The target was an Hpt domain-containing protein from Selenomonadales: MDINQYMGMFLEESREHLQTLNRCVLDLEHDPSNLQLLDEIFRSAHTIKGMSATMGFTTIAELTHEMENILDLLRKSQLTANEDILNTLFKCIDTLEQLVEKVASNSDSEIDIKALLNKITALAKGETVAASPAPALQDKAAALASSTITFSDTETNVIQA

The starting design was a minibinder of 85 residues: SIDEVREFLERRGFRSIRPFVERLRDEYREMEGDDDEAGELADLLERFLEDLEDEDYSDDDIAIMFMMLIFRIEDFEERRRRRRQ

Folding the sequences together gives this model.
Amino acid sequence: MDINQYMGMFLEESREHLQTLNRCVLDLEHDPSNLQLLDEIFRSAHTIKGMSATMGFTTIAELTHEMENILDLLRKSQLTANEDILNTLFKCIDTLEQLVEKVASNSDSEIDIKALLNKITALAKGETVAASPAPALQDKAAALASSTITFSDTETNVIQA
Amino acid sequence: SIDEVREFLERRGFRSIRPFVERLRDEYREMEGDDDEAGELADLLERFLEDLEDEDYSDDDIAIMFMMLIFRIEDFEERRRRRRQ
């Protein structure tokens, strides 16, 4: 068995999807209601989440999960992309790139994503974000949140409208 | 690739992913009392079964995730085999 083979698959696929995310969010900045771009961004984030969960990279899975939540609201027109949302998505992509490269270098240094998770979660609820303490829902919560929908998007209306 | 997954399953007498993964999940779930990592693998296999129903994953996504999970399980089994020696 070649342990480096599945790590190599993860890194190659993740890096390709991160390039796609970066390109698509840039394009989305110029066309914020473009459903094709939103679908493409969502699918790339979804793939990274699935692979990272499979590999046990819970921080990556947690961040991508929260990205998916807001992207899903955007593509369902339950939330409107604004500058704050787009800037937060760019920050998420930058942070994901750092996390993937930490895995690639086998670094044990930590990247703290708590403030970013708080901001993207508040944006998904239509709130103006203030700096808040990070939630303690880590490892398993990131992997499980996609399968348990306690925050049903059918009950979350676009508050900013 | 999907072709790699198909060949993997056929060599082991399976025609589809779900019954194979269900069998593995059950086997590792029974081991979790003796090996915490086995319990973690059972959790990952359970999650993968949920992912099979996710319409937002392409067949290629599923194939990649399956092969990554299999490689991870083979690594666990290799390490477990060496510990028993």
């Amino acid at each position: 068995m070649d342990i480096n083979q599945y790590m190599g698959m993860f890194l190659e696929e993740s890096r390709e999807h991160l390039q796609t995310l970066n390109r698509c969010v840039l394009d989305l900045e110029h066309d914020p209601s473009n459903l094709q771009l939103l679908d493409e961004i969502f699918r790339s984030a979804h793939t990274i989440k699935g692979m990272s969960a499979t590999m046990g990279f819970t921080t990556i899975a947690e961040l991508t999960h929260e990205m998916e939540n807001i992207l899903d609201l955007l593509r369902k027109s339950q939330l409107t992309a604004n500058e704050d949302i787009l800037n937060t998505l760019f920050k998420c992509i930058d942070t994901l790139e750092q996390l993937v490269e930490k895995v690639a270098s086998n670094s044990d240094s930590e990247i703290d994503i708590k403030a970013l998770l708080n901001k993207i979660t508040a944006l998904a609820k239509g709130e103006t974000v203030a700096a808040s303490p990070a939630p303690a829902l880590q490892d398993k919560a990131a992997a499980l949140a996609s399968s348990t929908i306690t925050f049903s998007d059918t009950e979350t209306n676009v508050i900013q409208a | 690739s999907i072709d790699e997954v198909r060949e993997f399953l056929e060599r082991r007498g399976f025609r589809s992913i779900r019954p194979f993964v269900e069998r593995l999940r059950d086997e590792y779930r029974e081991m979790e009392g003796d090996d915490d990592e086995a319990g973690e693998l059972a959790d990952l296999l359970e999650r993968f079964l949920e992912d099979l129903e996710d319409e937002d994953y392409s067949d290629d996504d599923i194939a990649i995730m399956f092969m990554m999970l299999i490689f991870r399980i083979e690594d666990f089994e290799e390490r477990r085999r060496r510990r028993r020696q």

The site lay across several target helices. It offered a largely hydrophobic patch, formed by Tyr6, Met9, Phe10, Met51, Thr54 and Met55, alongside a more polar stretch with Glu13, His46, Thr47 and Arg75. The binder laid its fourth helix over the patch, using Ile64, Met65, Met68 and Phe71, while the preceding loop, carrying Asp54, Asp56 and Tyr57, gathered around the target's His46. All structures and outcomes here were computed, and none was checked by experiment.

The first variant, F71R+R72L, was a poorer predicted binder than the starting design. In the binder's fourth helix, Phe71 had rested against the target's Met1, Tyr6 and Met9, but arginine kept only Tyr6. Next door, Arg72 had hydrogen-bonded to the backbone of the target's Thr54 and Met55, which a leucine side chain cannot do, and the binder shifted. Either loss could have mattered.

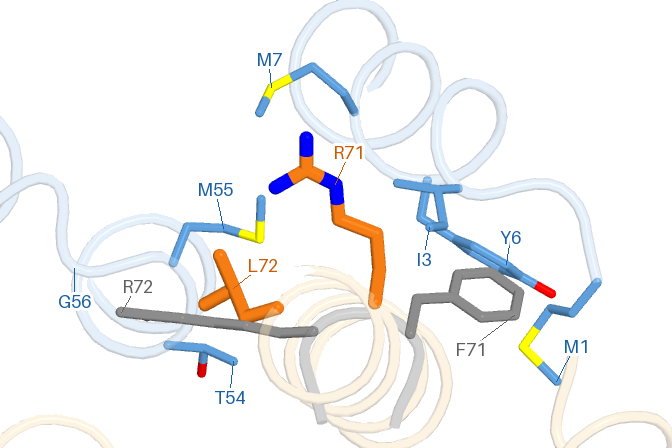
F71R+R72L near the target's Tyr6, Thr54 and Met55, with old side chains in gray, new ones in orange and target residues in blue. Throughout, dashed lines are the polar contacts of just the one model drawn; the discussion ignores those that don't recur across predictions.

F71R+E74D was also predicted to impair binding. This time Arg71 reached the target's Tyr6 and Met9, though not its Met1, and shortening the binder's Glu74 removed only a glancing contact. The shared edit suggested that an aromatic ring suited this greasy surface better than a charged side chain, although F71R was never tested alone.

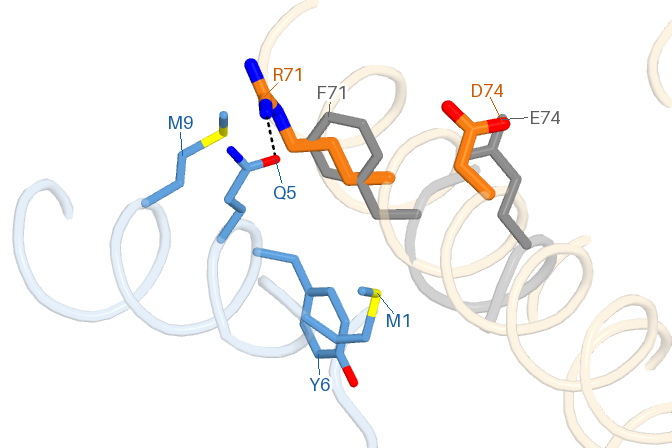
F71R+E74D beside the target's Met1, Tyr6 and Met9.

Y57I+F71A was far less likely to bind, by the model. The binder's Tyr57 had lain against the target's His46 and Gly50 and hydrogen-bonded to the Gly50 backbone. Removing its ring together with that of Phe71 took packing surface from both ends of the interface. No reliable placement emerged, and the blame could not be divided.

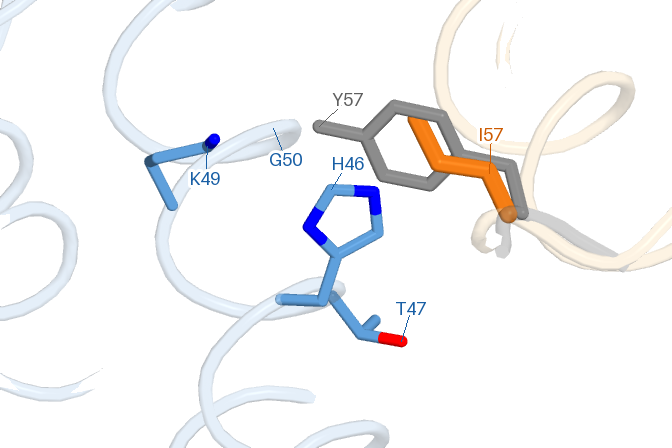
Y57I, laid onto the earlier design's pose, near the target's His46, Thr47 and Gly50.

M65V+E74R was expected to reduce affinity sharply, and it too left the binder without a dependable position. The binder's Met65 had covered the target's Gly50 and Met51, whereas Glu74 was peripheral. Valine is short and less comfortable in a helix, so it may have failed to fill that space, but the new charge at 74 could also have contributed.

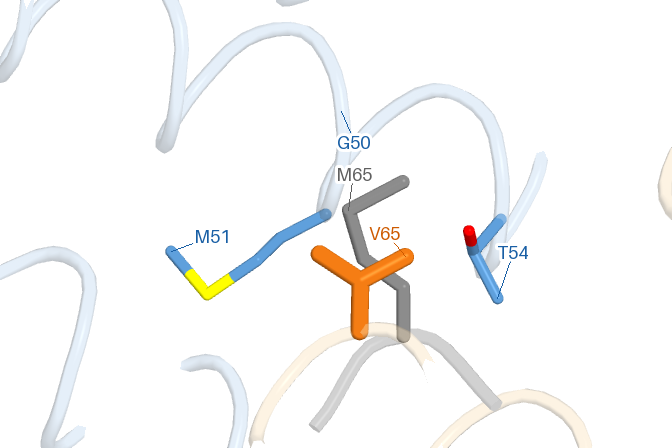
M65V facing the target's Gly50, Met51 and Thr54.

With M68L, the design became a better predicted binder. In the middle of the fourth helix, Met68 had touched the target's Met9, Phe10, Met51, Thr54 and Met55. Leucine kept only the methionines, and the binder's Arg47 also left the target's Ala53. The contacts therefore did not explain the gain, though a less flexible hydrophobic side chain may have settled more readily. This became the running best.

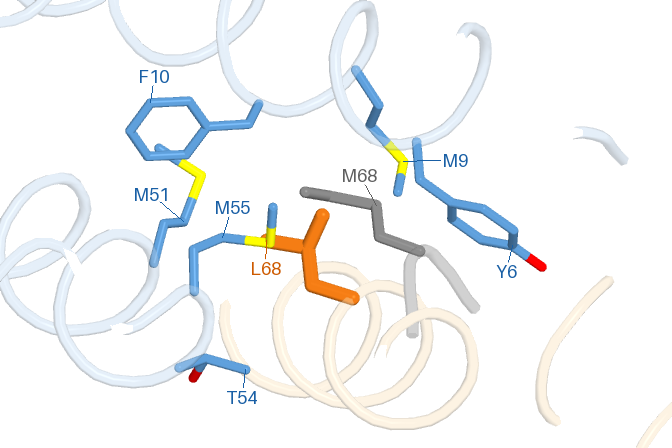
M68L among the target's Met9, Phe10, Met51, Thr54 and Met55.

At the same position, L68Q was far inferior by the score. Glutamine still met the target's Met51 and Met55 but lost Met9. Since methionine and leucine had both been accommodated, the likely problem was polarity: an amide pressed among methionines gives up water and finds few hydrogen-bonding partners in return.

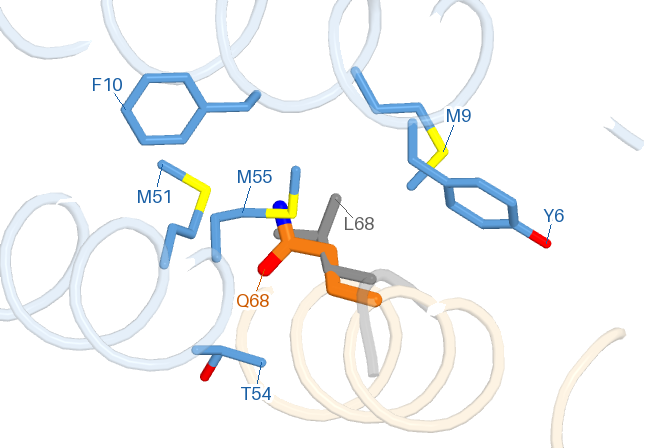
L68Q surrounded by the target's Met9, Met51 and Met55.

M31L+M67L left predicted binding about where it was. The binder's residue 31, in the second helix, had no lasting contact with the target in either form, and Leu67 leaned on the target's Met9 just as Met67 had. As the binder shifted, its Leu68 picked up the target's Tyr6, while Arg72 lost its bond to the Met55 backbone. Neither edit was kept.

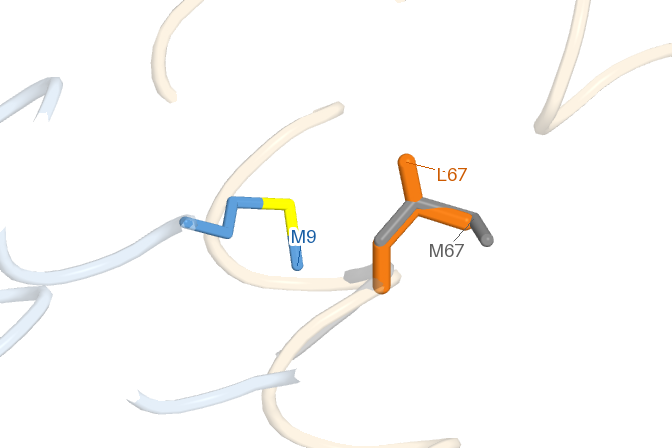
M67L beside the target's Met9, with the old binder laid onto the new pose.

S1M+D60R was expected to enhance affinity. Neither original residue had engaged the target consistently. Now the binder's N-terminal Met1 lay against the target's Met9, and Arg60, early in the fourth helix, formed a salt bridge with the target's Glu13. The binder moved, also bringing Leu68 against the target's Tyr6. Both the extra hydrophobic cover and the complementary charge were plausible contributors, and the pair joined M68L in the running best.

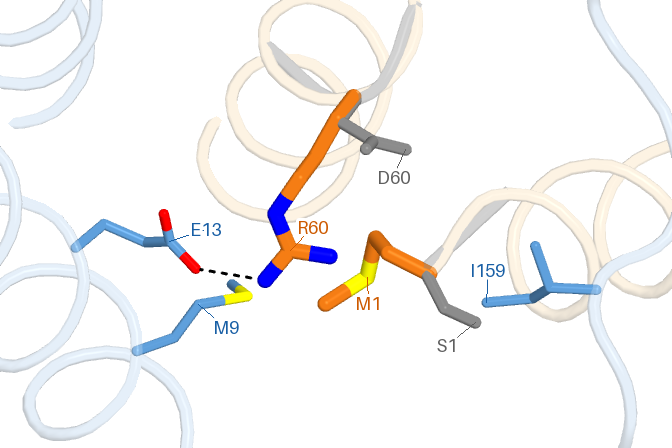
S1M+D60R near the target's Met9 and Glu13, with the old binder laid onto the new pose.

M65L+M67L was superior by the score. Leu65 retained the target's Gly50 and Met51, and Leu67 settled on Met9, which Met67 had by then only grazed. In the adjusted pose, the binder's Asp56 regained its starting salt bridge with the target's Arg75, while Tyr57 left Gly50 and Leu68 left Tyr6. Leucine's hydrophobic bulk and preference for helices may have helped. The earlier neutral variant containing M67L pointed toward position 65, but it had a different partner edit and background. Both edits were carried forward.

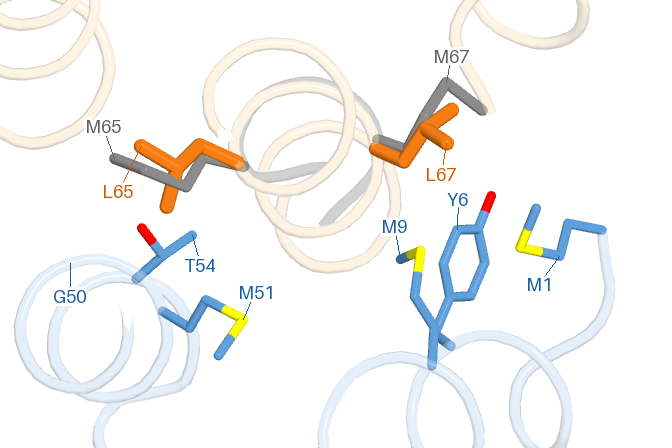
M65L+M67L opposite the target's Met9, Gly50 and Met51.

M1Y+I64V was less likely to bind than the new running best, by the model. The binder's first residue, now tyrosine, left the target's Met9 for the target's own Met1. Val64 kept isoleucine's partners, the target's Met9, Glu13 and Met51. The binder's Ile2 also gained Met9 and Glu13, and Leu68 gained Thr54, so the setback was no simple loss of contact.

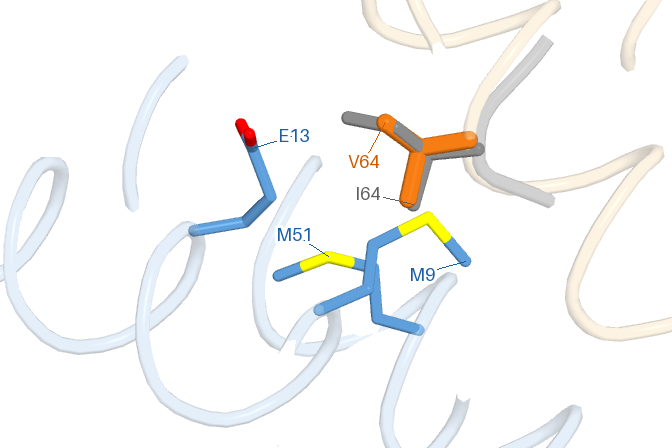
I64V next to the target's Met9, Glu13 and Met51.

On its own, D56G was predicted to impair binding severely. From the binder's loop, Asp56 had nestled against the target's Phe42 and His46 and paired with Arg75. With glycine there, the model could not place the binder with confidence. Glycine removed the whole side chain and probably loosened the loop as well.

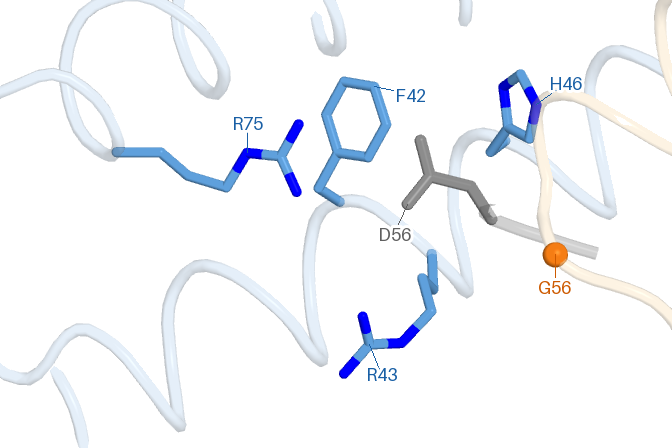
D56G, laid onto the earlier design's pose, near the target's Phe42, His46 and Arg75.

I2L+D56G was likewise a much poorer predicted binder, again with no trustworthy pose. Ile2, in the binder's first helix, had no stable hold on the target in the running best. Changing it did nothing evident to offset D56G, which had been enough to cause such a drop alone.

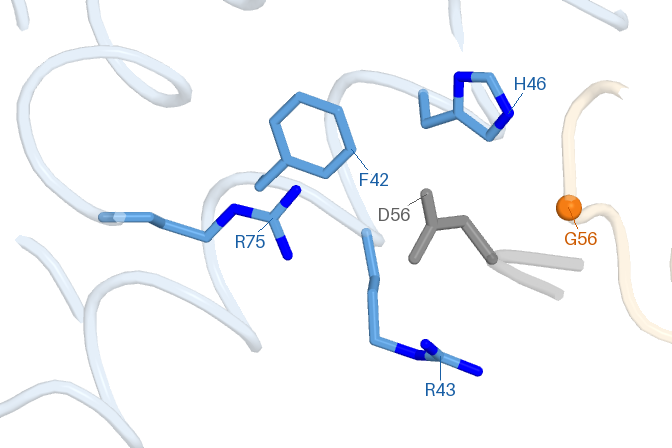
D56G with the target's Phe42, Arg43, His46 and Arg75.

The single edit Y57M was expected to reduce affinity greatly. Methionine still touched the target's His46, but the binder shifted: Asp54 lost its hydrogen bond and packing with that histidine, Asp56 left the target's Phe42, and Asp61 came close to the like-charged Glu13. New contacts, from the binder's Asp51 to His46 and from Leu44 to Thr54, did not compensate. The tyrosine ring seemed to hold the surrounding loop in register in a way a flexible chain could not.

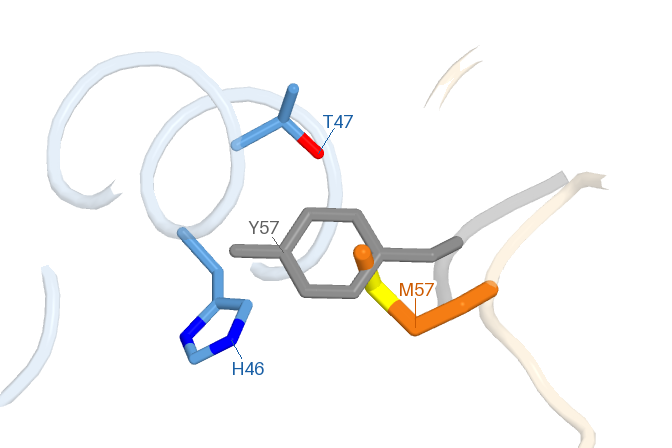
Y57M near the target's His46 and Thr47, with the old binder laid onto the new pose.

D56G+D75T came out far inferior by the score. The binder adopted a different pose, in which Gly56 merely brushed the target's His46, with the Phe42 and Arg75 contacts gone. Thr75, in the binder's fourth helix, gained only a faint touch on the target's Met1. Once again, the glycine was sufficient to account for the result.

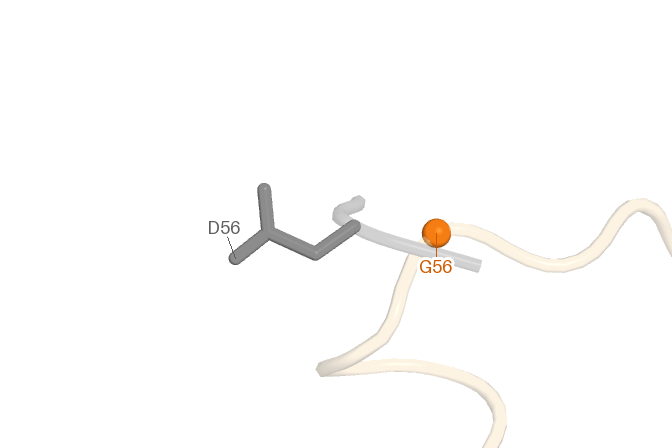
D56G, with the old binder laid onto the new pose and no target residue close enough to be drawn.

L44F made the design much less likely to bind, by the model. Both leucine and phenylalanine at this position in the binder's third helix only skimmed the target's Ala53 and Thr54, so direct contacts offered no explanation. The pose did shift, and the larger ring may have disturbed the packing of the binder's own helices.

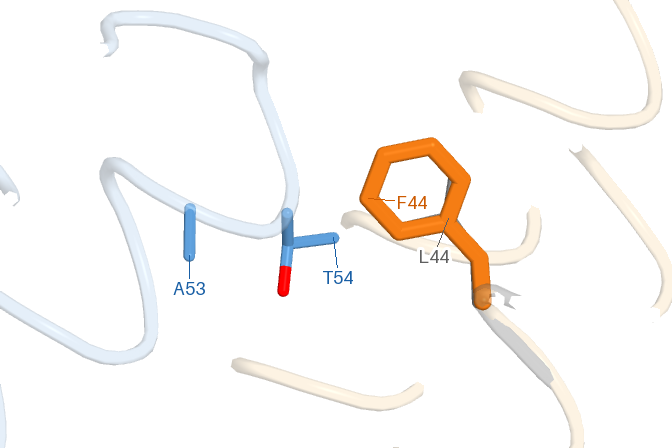
L44F near the target's Ala53 and Thr54, with the old binder laid onto the new pose.

D56N was about as good a predicted binder as the running best. Asparagine gave up the salt bridge with the target's Arg75 but still fitted against Phe42 and His46, and a shift brought the binder's Leu68 back to the target's Tyr6. Set beside the glycine variants, this implied that the side chain's shape, or its restraint on the loop, mattered more than its charge. Asp56 was retained.

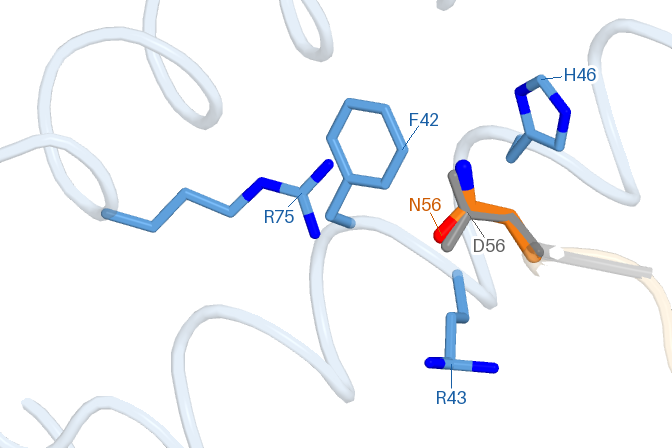
D56N beside the target's Phe42, His46 and Arg75.

I64V by itself made no clear difference to predicted affinity and was not adopted. Although the binder shifted, the smaller side chain still reached the target's Met9, Glu13 and Met51. This suggested that the earlier decline with M1Y+I64V came from the tyrosine, or from the combination.

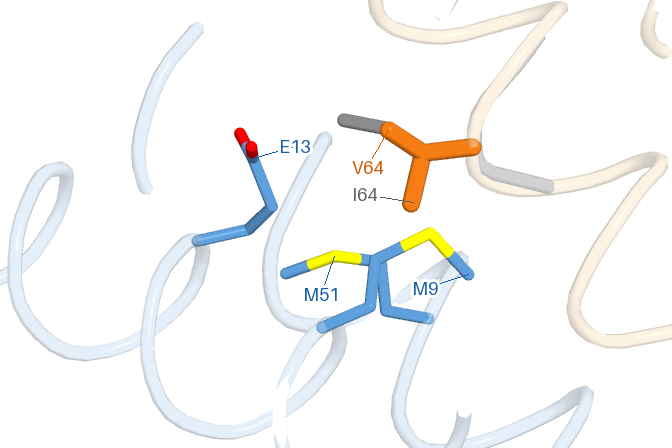
I64V facing the target's Met9, Glu13 and Met51, with the old binder laid onto the new pose.

I2L+Y57M was predicted to impair binding heavily. Leu2 stayed clear of the target, and Met57 reproduced much of its earlier pattern: it kept the target's His46, but the binder slid, Asp54 let go of the histidine and Asp51 bonded to it instead. The binder's Met1 also lost the target's Met9. The repetition reinforced the case for tyrosine at 57.

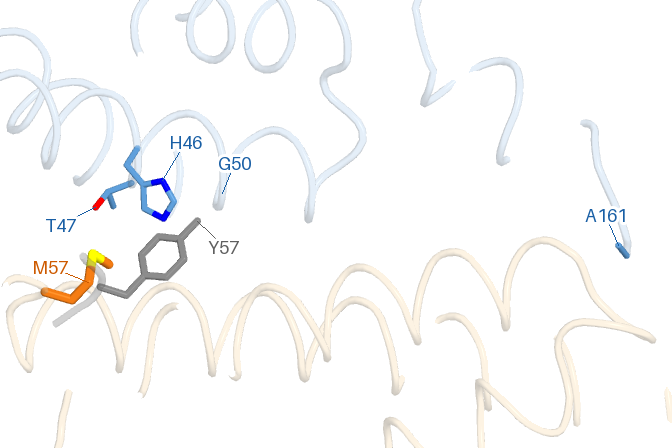
Y57M near the target's His46, Thr47 and Gly50.

The best design overall thus combined S1M+D60R+M65L+M67L+M68L. It was a far better predicted binder than the starting design, with a confidently modelled interface.

Its sequence was: MIDEVREFLERRGFRSIRPFVERLRDEYREMEGDDDEAGELADLLERFLEDLEDEDYSDRDIAILFLLLIFRIEDFEERRRRRRQ

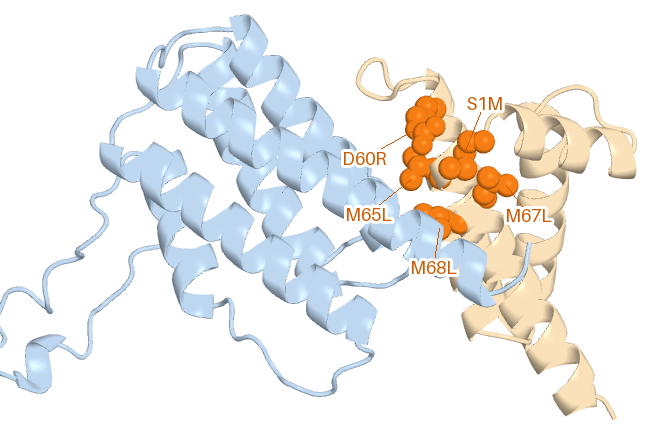
The whole final complex, with the target in pale blue, the binder in pale orange and side chains that differ from the start as orange spheres.

Taken together, the predictions favored a hydrophobic helix face over the target's Met9, Met51 and Met55. That meant leucine at binder position 68, leucines at 65 and 67 as a pair, and isoleucine or valine at 64. Further along, the favored design kept Phe71 against the target's Ile3, Tyr6 and Met55, and Arg72 bonded to the Thr54 backbone, though these were only changed alongside other edits. At the edge of the patch, the model preferred Arg60 opposite the target's Glu13 together with the binder's Met1 on Met9, while Asp61 supplied a hydrogen bond to the target's Thr47.

The predictions also favored an intact loop around the target's His46, with Asp54 hydrogen-bonded to it, aspartate or asparagine at 56, and tyrosine at 57. The clearest things to avoid were glycine at 56, methionine at 57, polar glutamine at 68 and bulky phenylalanine at 44. Variants that replaced Phe71 or put valine at 65 also fared poorly in the model, though their partner edits may have shared the blame.